Review of a minibinder against a Chitinophagaceae DUF6265 protein

The target was a DUF6265 domain-containing protein from Chitinophagaceae.

Target sequence: MAKTFLILAAFFFSCTANAQLAKADIKDLAFISGRWVLSHEWGEMEENWSAPQGNNMMCSYRCVKDGKAVFYEFMLIEQSDSVPVLKLRHFNPGSIGWEEKDKPLEYPLVSLKKSEAFFGNASLKMGFIRRSPTALSVTLEEQEKDGKWVKMSFDYQLGK

Starting binder sequence: MSKEERKEEEERYLKMGLRIMDYLKEEGSSAKDNPFLIWFAKLAFRRSGNEDLYEEYIKELEE

Folding the sequences together gives this model.
Amino acid sequence: MAKTFLILAAFFFSCTANAQLAKADIKDLAFISGRWVLSHEWGEMEENWSAPQGNNMMCSYRCVKDGKAVFYEFMLIEQSDSVPVLKLRHFNPGSIGWEEKDKPLEYPLVSLKKSEAFFGNASLKMGFIRRSPTALSVTLEEQEKDGKWVKMSFDYQLGK
Amino acid sequence: MSKEERKEEEERYLKMGLRIMDYLKEEGSSAKDNPFLIWFAKLAFRRSGNEDLYEEYIKELEE
Repeated sequence: MAKTFLILAAFFFSCTANAQLAKADIKDLAFISGRWVLSHEWGEMEENWSAPQGNNMMCSYRCVKDGKAVFYEFMLIEQSDSVPVLKLRHFNPGSIGWEEKDKPLEYPLVSLKKSEAFFGNASLKMGFIRRSPTALSVTLEEQEKDGKWVKMSFDYQLGK
Repeated sequence: MSKEERKEEEERYLKMGLRIMDYLKEEGSSAKDNPFLIWFAKLAFRRSGNEDLYEEYIKELEE
């Protein structure tokens, strides 16, 4: 009895401490779809997500400051077995990539609710939260050395 | 995540940080005028375990 409880408690902490992957259909991520725009102090940002199709979603991202491109992103959410995986590349102006040829950044799905999804691992999470029919928050959370989480949020509005 | 997978992830972030900083140097840009790219670079160097290298690049960029 007590021995079994200790084993289960330890296993539970292990599961929650390690990124546990979430199973989902790409269609369950449709709430992310749309052309999202944000006027931010760091630039004018646009994030354009396709509707789900063919077990994928794709996104183009652009940040413009003072009339000049700052950088671009291309993202895919693709089905890997039963787990959607977000794959990300960044580009300087001129389409000059940051990531190596075959090595995009990869963030598997770790949680999904009706209007929110988080992709990532034990120390870095990218979140998508549909706050209303016209609002999408995109978040990046990072765990620092001391175990504390820091968060950046980009609060988009639906464009045209 | 295996030890090899962790090393590969760290290498990806290191290259990301270096790519950002090399670009800013080539453009003759300041850190103050590029807060978004500097934020990304700092994240990348931290994720790679190379925060000291980030501090070196920031000093060079401001000179």

Every structure and effect described here came from computational prediction, and none was measured.

The first design made E9D+F40K in the starting binder, which served as the initial reference, and computed binding stayed level. On binder helix 2, F40 had rested against target F71 and W98. Lysine kept both contacts and added a salt bridge to target E73 and a hydrogen bond to target H90. Those gains may only have repaid the cost of partly burying a charge. Binder position 9 grazed target N121 either way. Neither edit was kept.

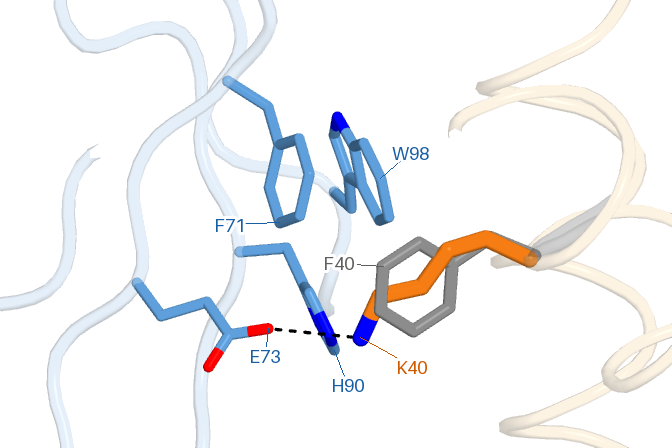
Binder F40K beside target F71, E73, H90 and W98, with the old side chain in gray, the new one in orange and target residues in blue. Throughout, dashed lines are the polar contacts of just the one model drawn; the text follows the consensus of the predictions, so the two can differ.

M21L+F36P was predicted to strengthen binding. Position 21, on binder helix 1, had no lasting contact before or after. On helix 2, F36 had reached target W42, M45, C63, F71 and F154, whereas proline met only W42 and F71. The binder shifted, bringing its F40 against target W42. Its R19 gained a salt bridge to target E100 and moved its hydrogen bond from the backbone of target G97 to that of W98, while binder Y13 and Y23 lost links to target Y107 and P93, respectively. A compact proline may have allowed better seating, although the edits were not tested separately. This design became the reference.

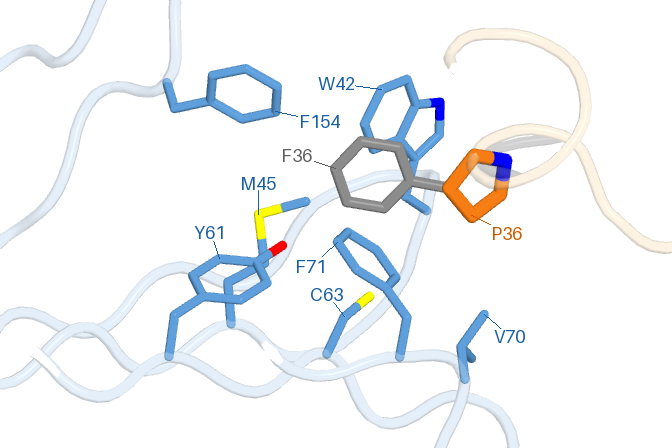
Binder F36P with target W42, M45, C63, F71 and F154.

With R19E+L43V, computed binding went down. Glutamate at binder position 19, on helix 1, still lay against target W98 but lost the backbone hydrogen bond and the salt bridge to target E100. Valine on helix 2 kept leucine's contact with target E142, while binder F40 came away from target W42. Placing an acid near target E100 was a plausible cause, though the shorter valine could have contributed. The reference was unchanged.

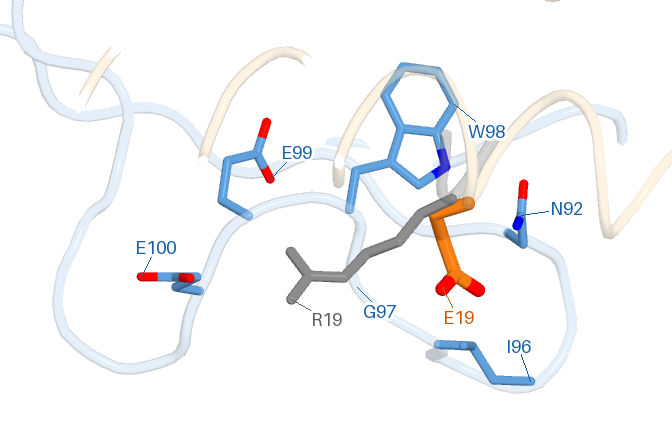
Binder R19E near target G97, W98, E99 and E100.

L37F+R46L made no clear difference to predicted binding. On binder helix 2, L37 had fitted against target V70, F71 and W98, and the bulkier phenylalanine missed F71. Further along, leucine gave up R46's salt bridge to target E142 and only skimmed the surface. Binder R47 gained contact with target S123, including a hydrogen bond to its backbone, which may have offset the losses. The edits were dropped.

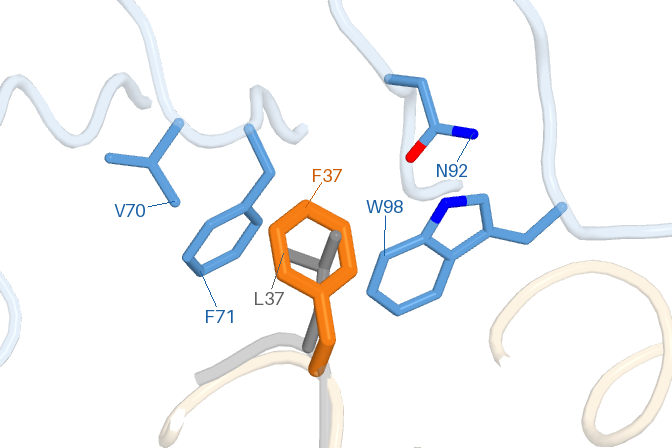
Binder L37F with target V70, F71, N92 and W98.

The design carrying R19Q+Y23K, both on helix 1, was expected to bind about as well as the reference. Glutamine lost arginine's contacts with target W98 and E100 but made a hydrogen bond to the backbone of target G97. Lysine only brushed target N92, where tyrosine had rested. Set beside R19E, this suggested that the salt bridge was dispensable if binder position 19 could still donate a hydrogen bond and carried no negative charge. The reference stood.

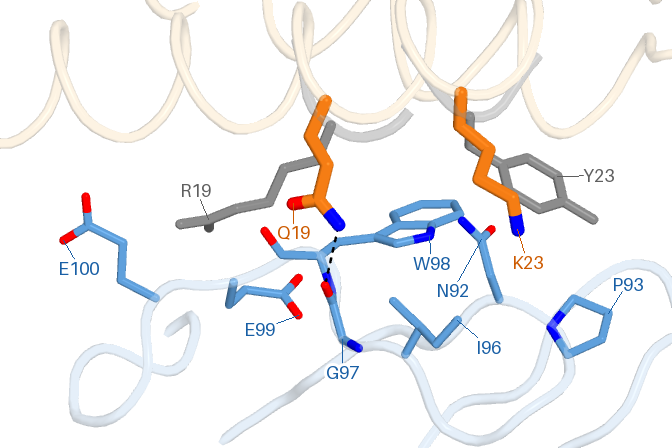
Binder R19Q+Y23K near target N92, G97, W98 and E100.

I20V+L37I was predicted to weaken binding. The smaller valine on binder helix 1 still reached target W98, but isoleucine at 37 retained only target V70, losing F71 and W98. Isoleucine branches closer to the backbone than leucine, so it may have fitted this aromatic patch poorly despite being similarly hydrophobic. A cost from trimming position 20 could not be excluded, and neither edit went forward.

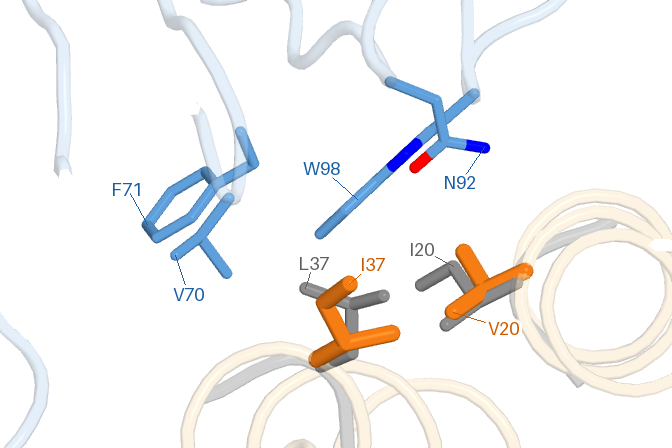
Binder I20V+L37I with target V70, F71, N92 and W98.

Computed binding held steady with Y13A+R46K. Alanine removed the contact between binder Y13, on helix 1, and target L105, while lysine preserved the salt bridge to target E142. Binder R47 also came to rest on target S123. The tyrosine ring therefore appeared nonessential in this setting. The edits were not adopted.

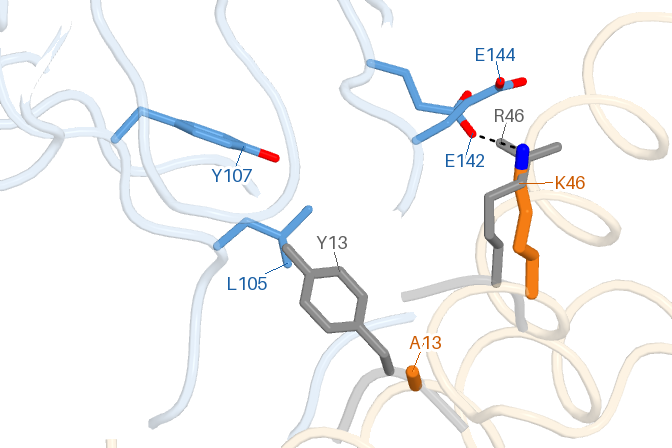
Binder Y13A+R46K near target L105, Y107 and E142.

P35D+R47A was expected to give a weaker binder. On binder helix 2, aspartate lost proline's glancing contact with target W42, and alanine could not reach target L124 as arginine had. The binder moved, gaining a hydrogen bond from its N34 backbone to target W42 and a contact from its Y23 to target P93. Losing either proline's rigidity or the reach of the long side chain may have outweighed those gains. The reference was retained.

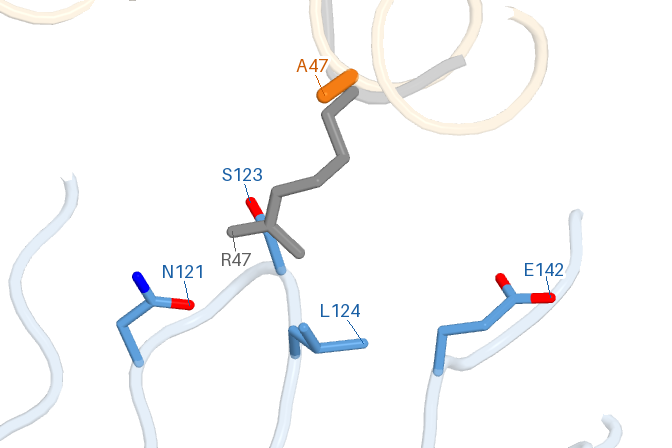
Binder R47A beside target S123, L124 and E142.

Computed binding fell with P36F+L37M. Restored at binder position 36, phenylalanine touched target H90 and W98 as well as W42 and F71, while methionine lost leucine's contact with F71. The binder resettled, with its W39 and F40 leaving target W42 and its R19 no longer lying along target W98. The large ring seemed to gain contacts at its neighbors' expense, although methionine may have shared the blame. Both edits were discarded.

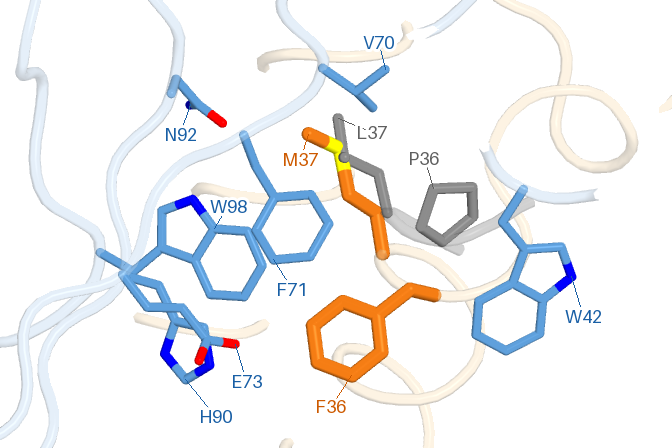
Binder P36F+L37M with target W42, V70, F71, H90 and W98.

E9H+I20R was predicted to weaken binding greatly. Binder position 9 stayed off the target. Arginine at 20 maintained contact with target W98 and even formed a salt bridge with target E99, but the binder shifted and its R19 stopped resting on W98. The likeliest reading was that a long, charged side chain suited this spot far less than a compact hydrophobic one, whatever ion pair it made. The reference stayed in place.

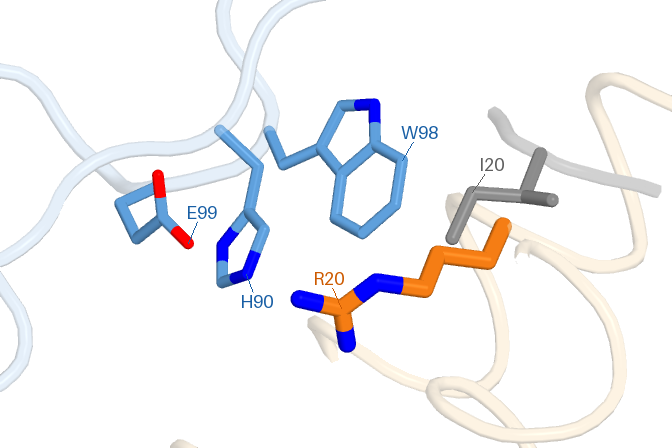
Binder I20R beside target H90, W98 and E99.

With E9V+P36Y, the design was expected to be a weaker binder. Position 9 again made no stable contact. Tyrosine met target W42 and F71 just as proline had, but the binder changed position and its F40 lost both of those residues. As with phenylalanine, an aromatic ring at 36 appeared to interfere with the seating of F40. These edits were also set aside.

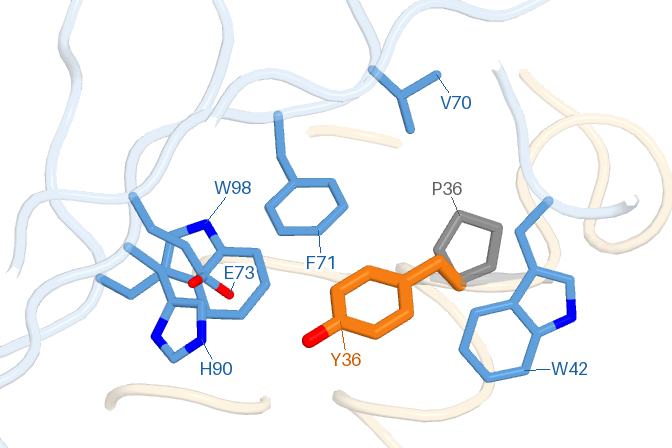
Binder P36Y with target W42, F71, H90 and W98.

Computed binding went up with K15R+R47E. On binder helix 1, arginine kept lysine's salt bridge to target E100. Glutamate at 47 left target L124 to lie against target S123 and hydrogen-bond with it. Binder W39 gained target E142, while binder L37 and F40 lost target V70 and W42, respectively. The new polar contact may have helped, but these mixed changes did not single out either edit. Both were carried into the new reference.

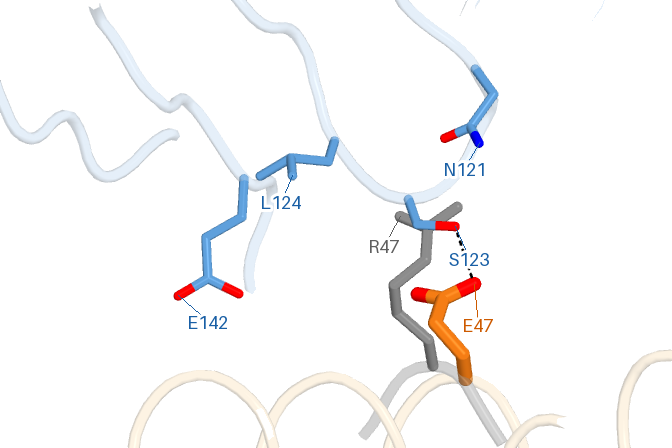
Binder R47E near target N121, S123, L124 and E142.

W39Y+L43R, both on helix 2, was expected to make a stronger binder. Tyrosine kept tryptophan's contacts with target W42, L140, E142 and M152, gave up L124, and added a hydrogen bond to E142. Arginine lay against target L124 as leucine had. Binder L37 and F40 recovered target V70 and W42, and binder M16 reached target E99, though binder E47 sat less closely on target S123. A smaller ring with a hydroxyl plausibly suited this hydrophobic patch with its acidic edge, and arginine may have complemented the same charge. The pair became part of the reference.

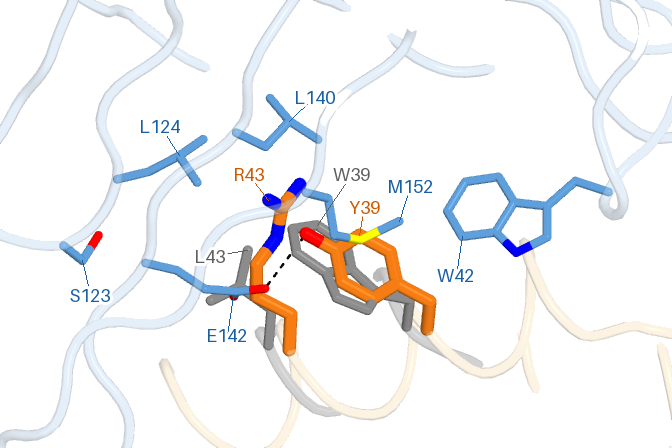
Binder W39Y+L43R with target W42, L124, L140, E142 and M152.

A31S+Y57L left predicted binding about the same. Neither binder position, 31 in a loop or 57 on helix 3, engaged the target before or after. Binder E51 and D52 picked up contacts with target K145 while binder L37 lost target V70, with no evident net benefit. The edits were not kept.

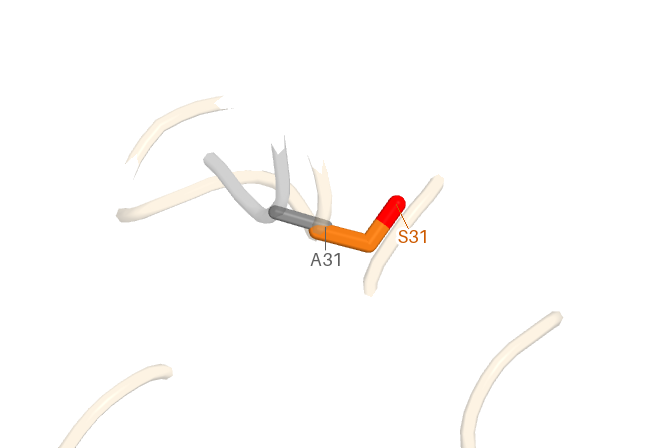
Binder A31S, with no target residue near enough to be drawn.

For D33E+S48G, computed binding was essentially unchanged. Binder loop position 33 and helix 2 position 48 had no persistent contact with the target in either form. Glycine can destabilize a helix, but no penalty was apparent here. The reference remained.

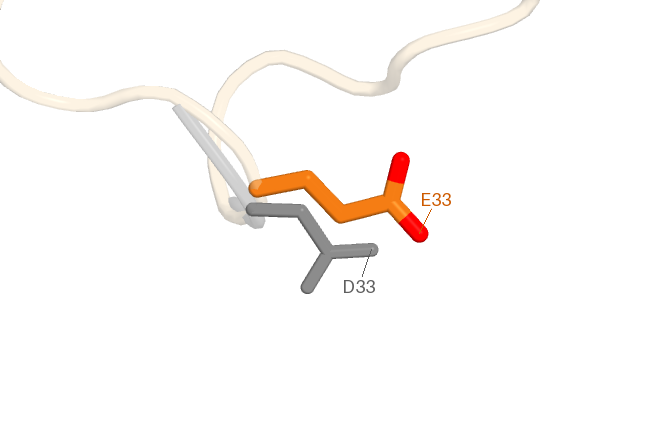
Binder D33E, shown without target residues because none lay close enough.

D22N+E27Q was predicted neither to strengthen nor to weaken binding appreciably. Both edits replaced acids on binder helix 1 with neutral amides, and neither position held on to the target, which probably explained why removing the charges mattered little. They were not carried forward.

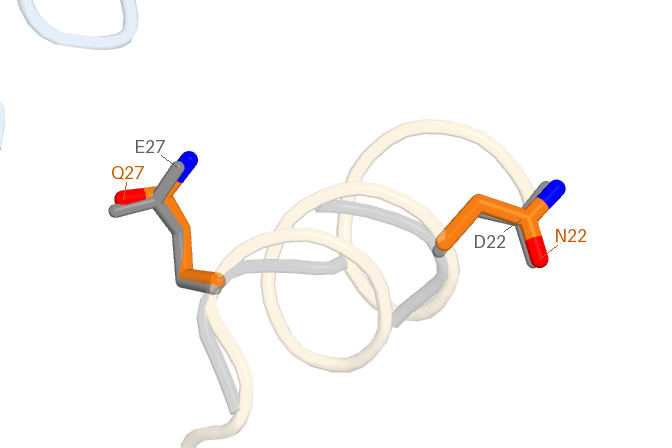
Binder D22N+E27Q, with no target residue in drawing range.

Y23Q+P35I lowered computed binding. Glutamine stayed against target N92 and added a hydrogen bond to it, isoleucine made fuller contact with target W42 than proline had, and binder R43 gained a salt bridge to target E142. Against these gains, binder F40 lost target H90. The contacts did not clearly explain the result, although both designs that replaced binder P35 fared worse, hinting at a structural role for that proline. The reference was kept.

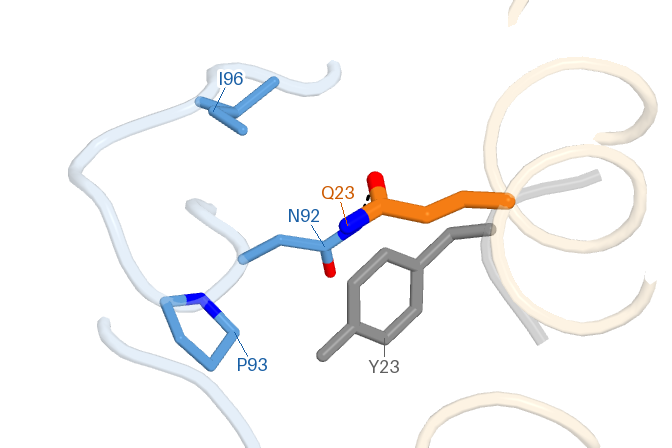
Binder Y23Q beside target N92, P93 and I96.

With S30K+E51P, expected binding was on a par with the reference. Binder loop position 30 remained clear of the target, while proline on helix 3 settled against target K145, which glutamate had only grazed. Binder D52 formed a salt bridge with that lysine and binder R46 engaged target Q143, but binder R19 and L37 lost close contact with target W98 and V70. Gains at the rim may have balanced losses nearer the center. The edits were not adopted.

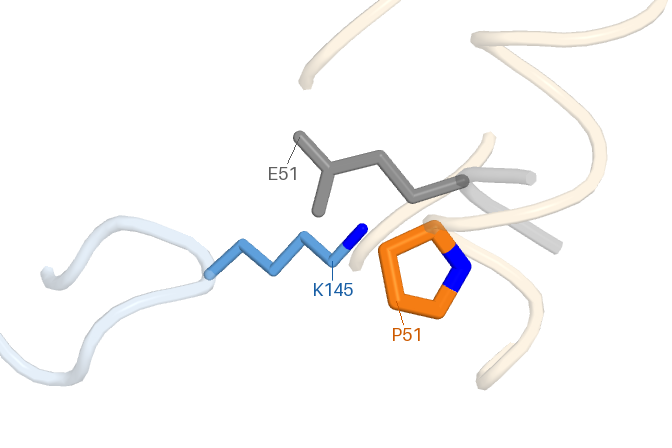
Binder E51P next to target K145.

The best design overall combined K15R+M21L+F36P+W39Y+L43R+R47E. It was predicted to bind far more strongly than the starting binder, and its interface was modelled with confidence.

Final binder sequence: MSKEERKEEEERYLRMGLRILDYLKEEGSSAKDNPPLIYFAKRAFRESGNEDLYEEYIKELEE

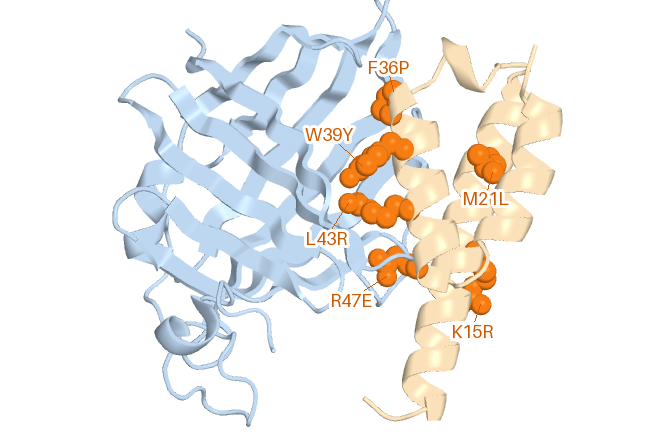
The whole final complex, with the target in pale blue, the binder in pale orange and side chains that differ from the start as orange spheres.

The predictions favored a binder that covered the target's aromatic surface of W42, F71, H90 and W98 with well-fitted hydrophobic side chains: M16 and I20 from helix 1, and P36, L37 and F40 from helix 2. Binder Y39 extended that cover to target L140 and M152 while hydrogen-bonding to target E142. Around this center, the favored binder set basic R15 and R19 against target E100, basic R46 against target E142, the long R43 against target L124, and hydrogen-bonding E47 against target S123. Because edits came in pairs, these individual preferences remained inferences.

The predictions disfavored designs with an aromatic ring at binder position 36, an acid at 19, isoleucine or methionine at 37, a replacement for P35 and, most sharply, arginine at 20. They tolerated lysine at 40, phenylalanine at 37, alanine at 13 and loss of the salt bridge at 19 or 46, and changed little when both edits lay off the interface. On the whole, they favored a good fit against the aromatic center over simply adding contacts.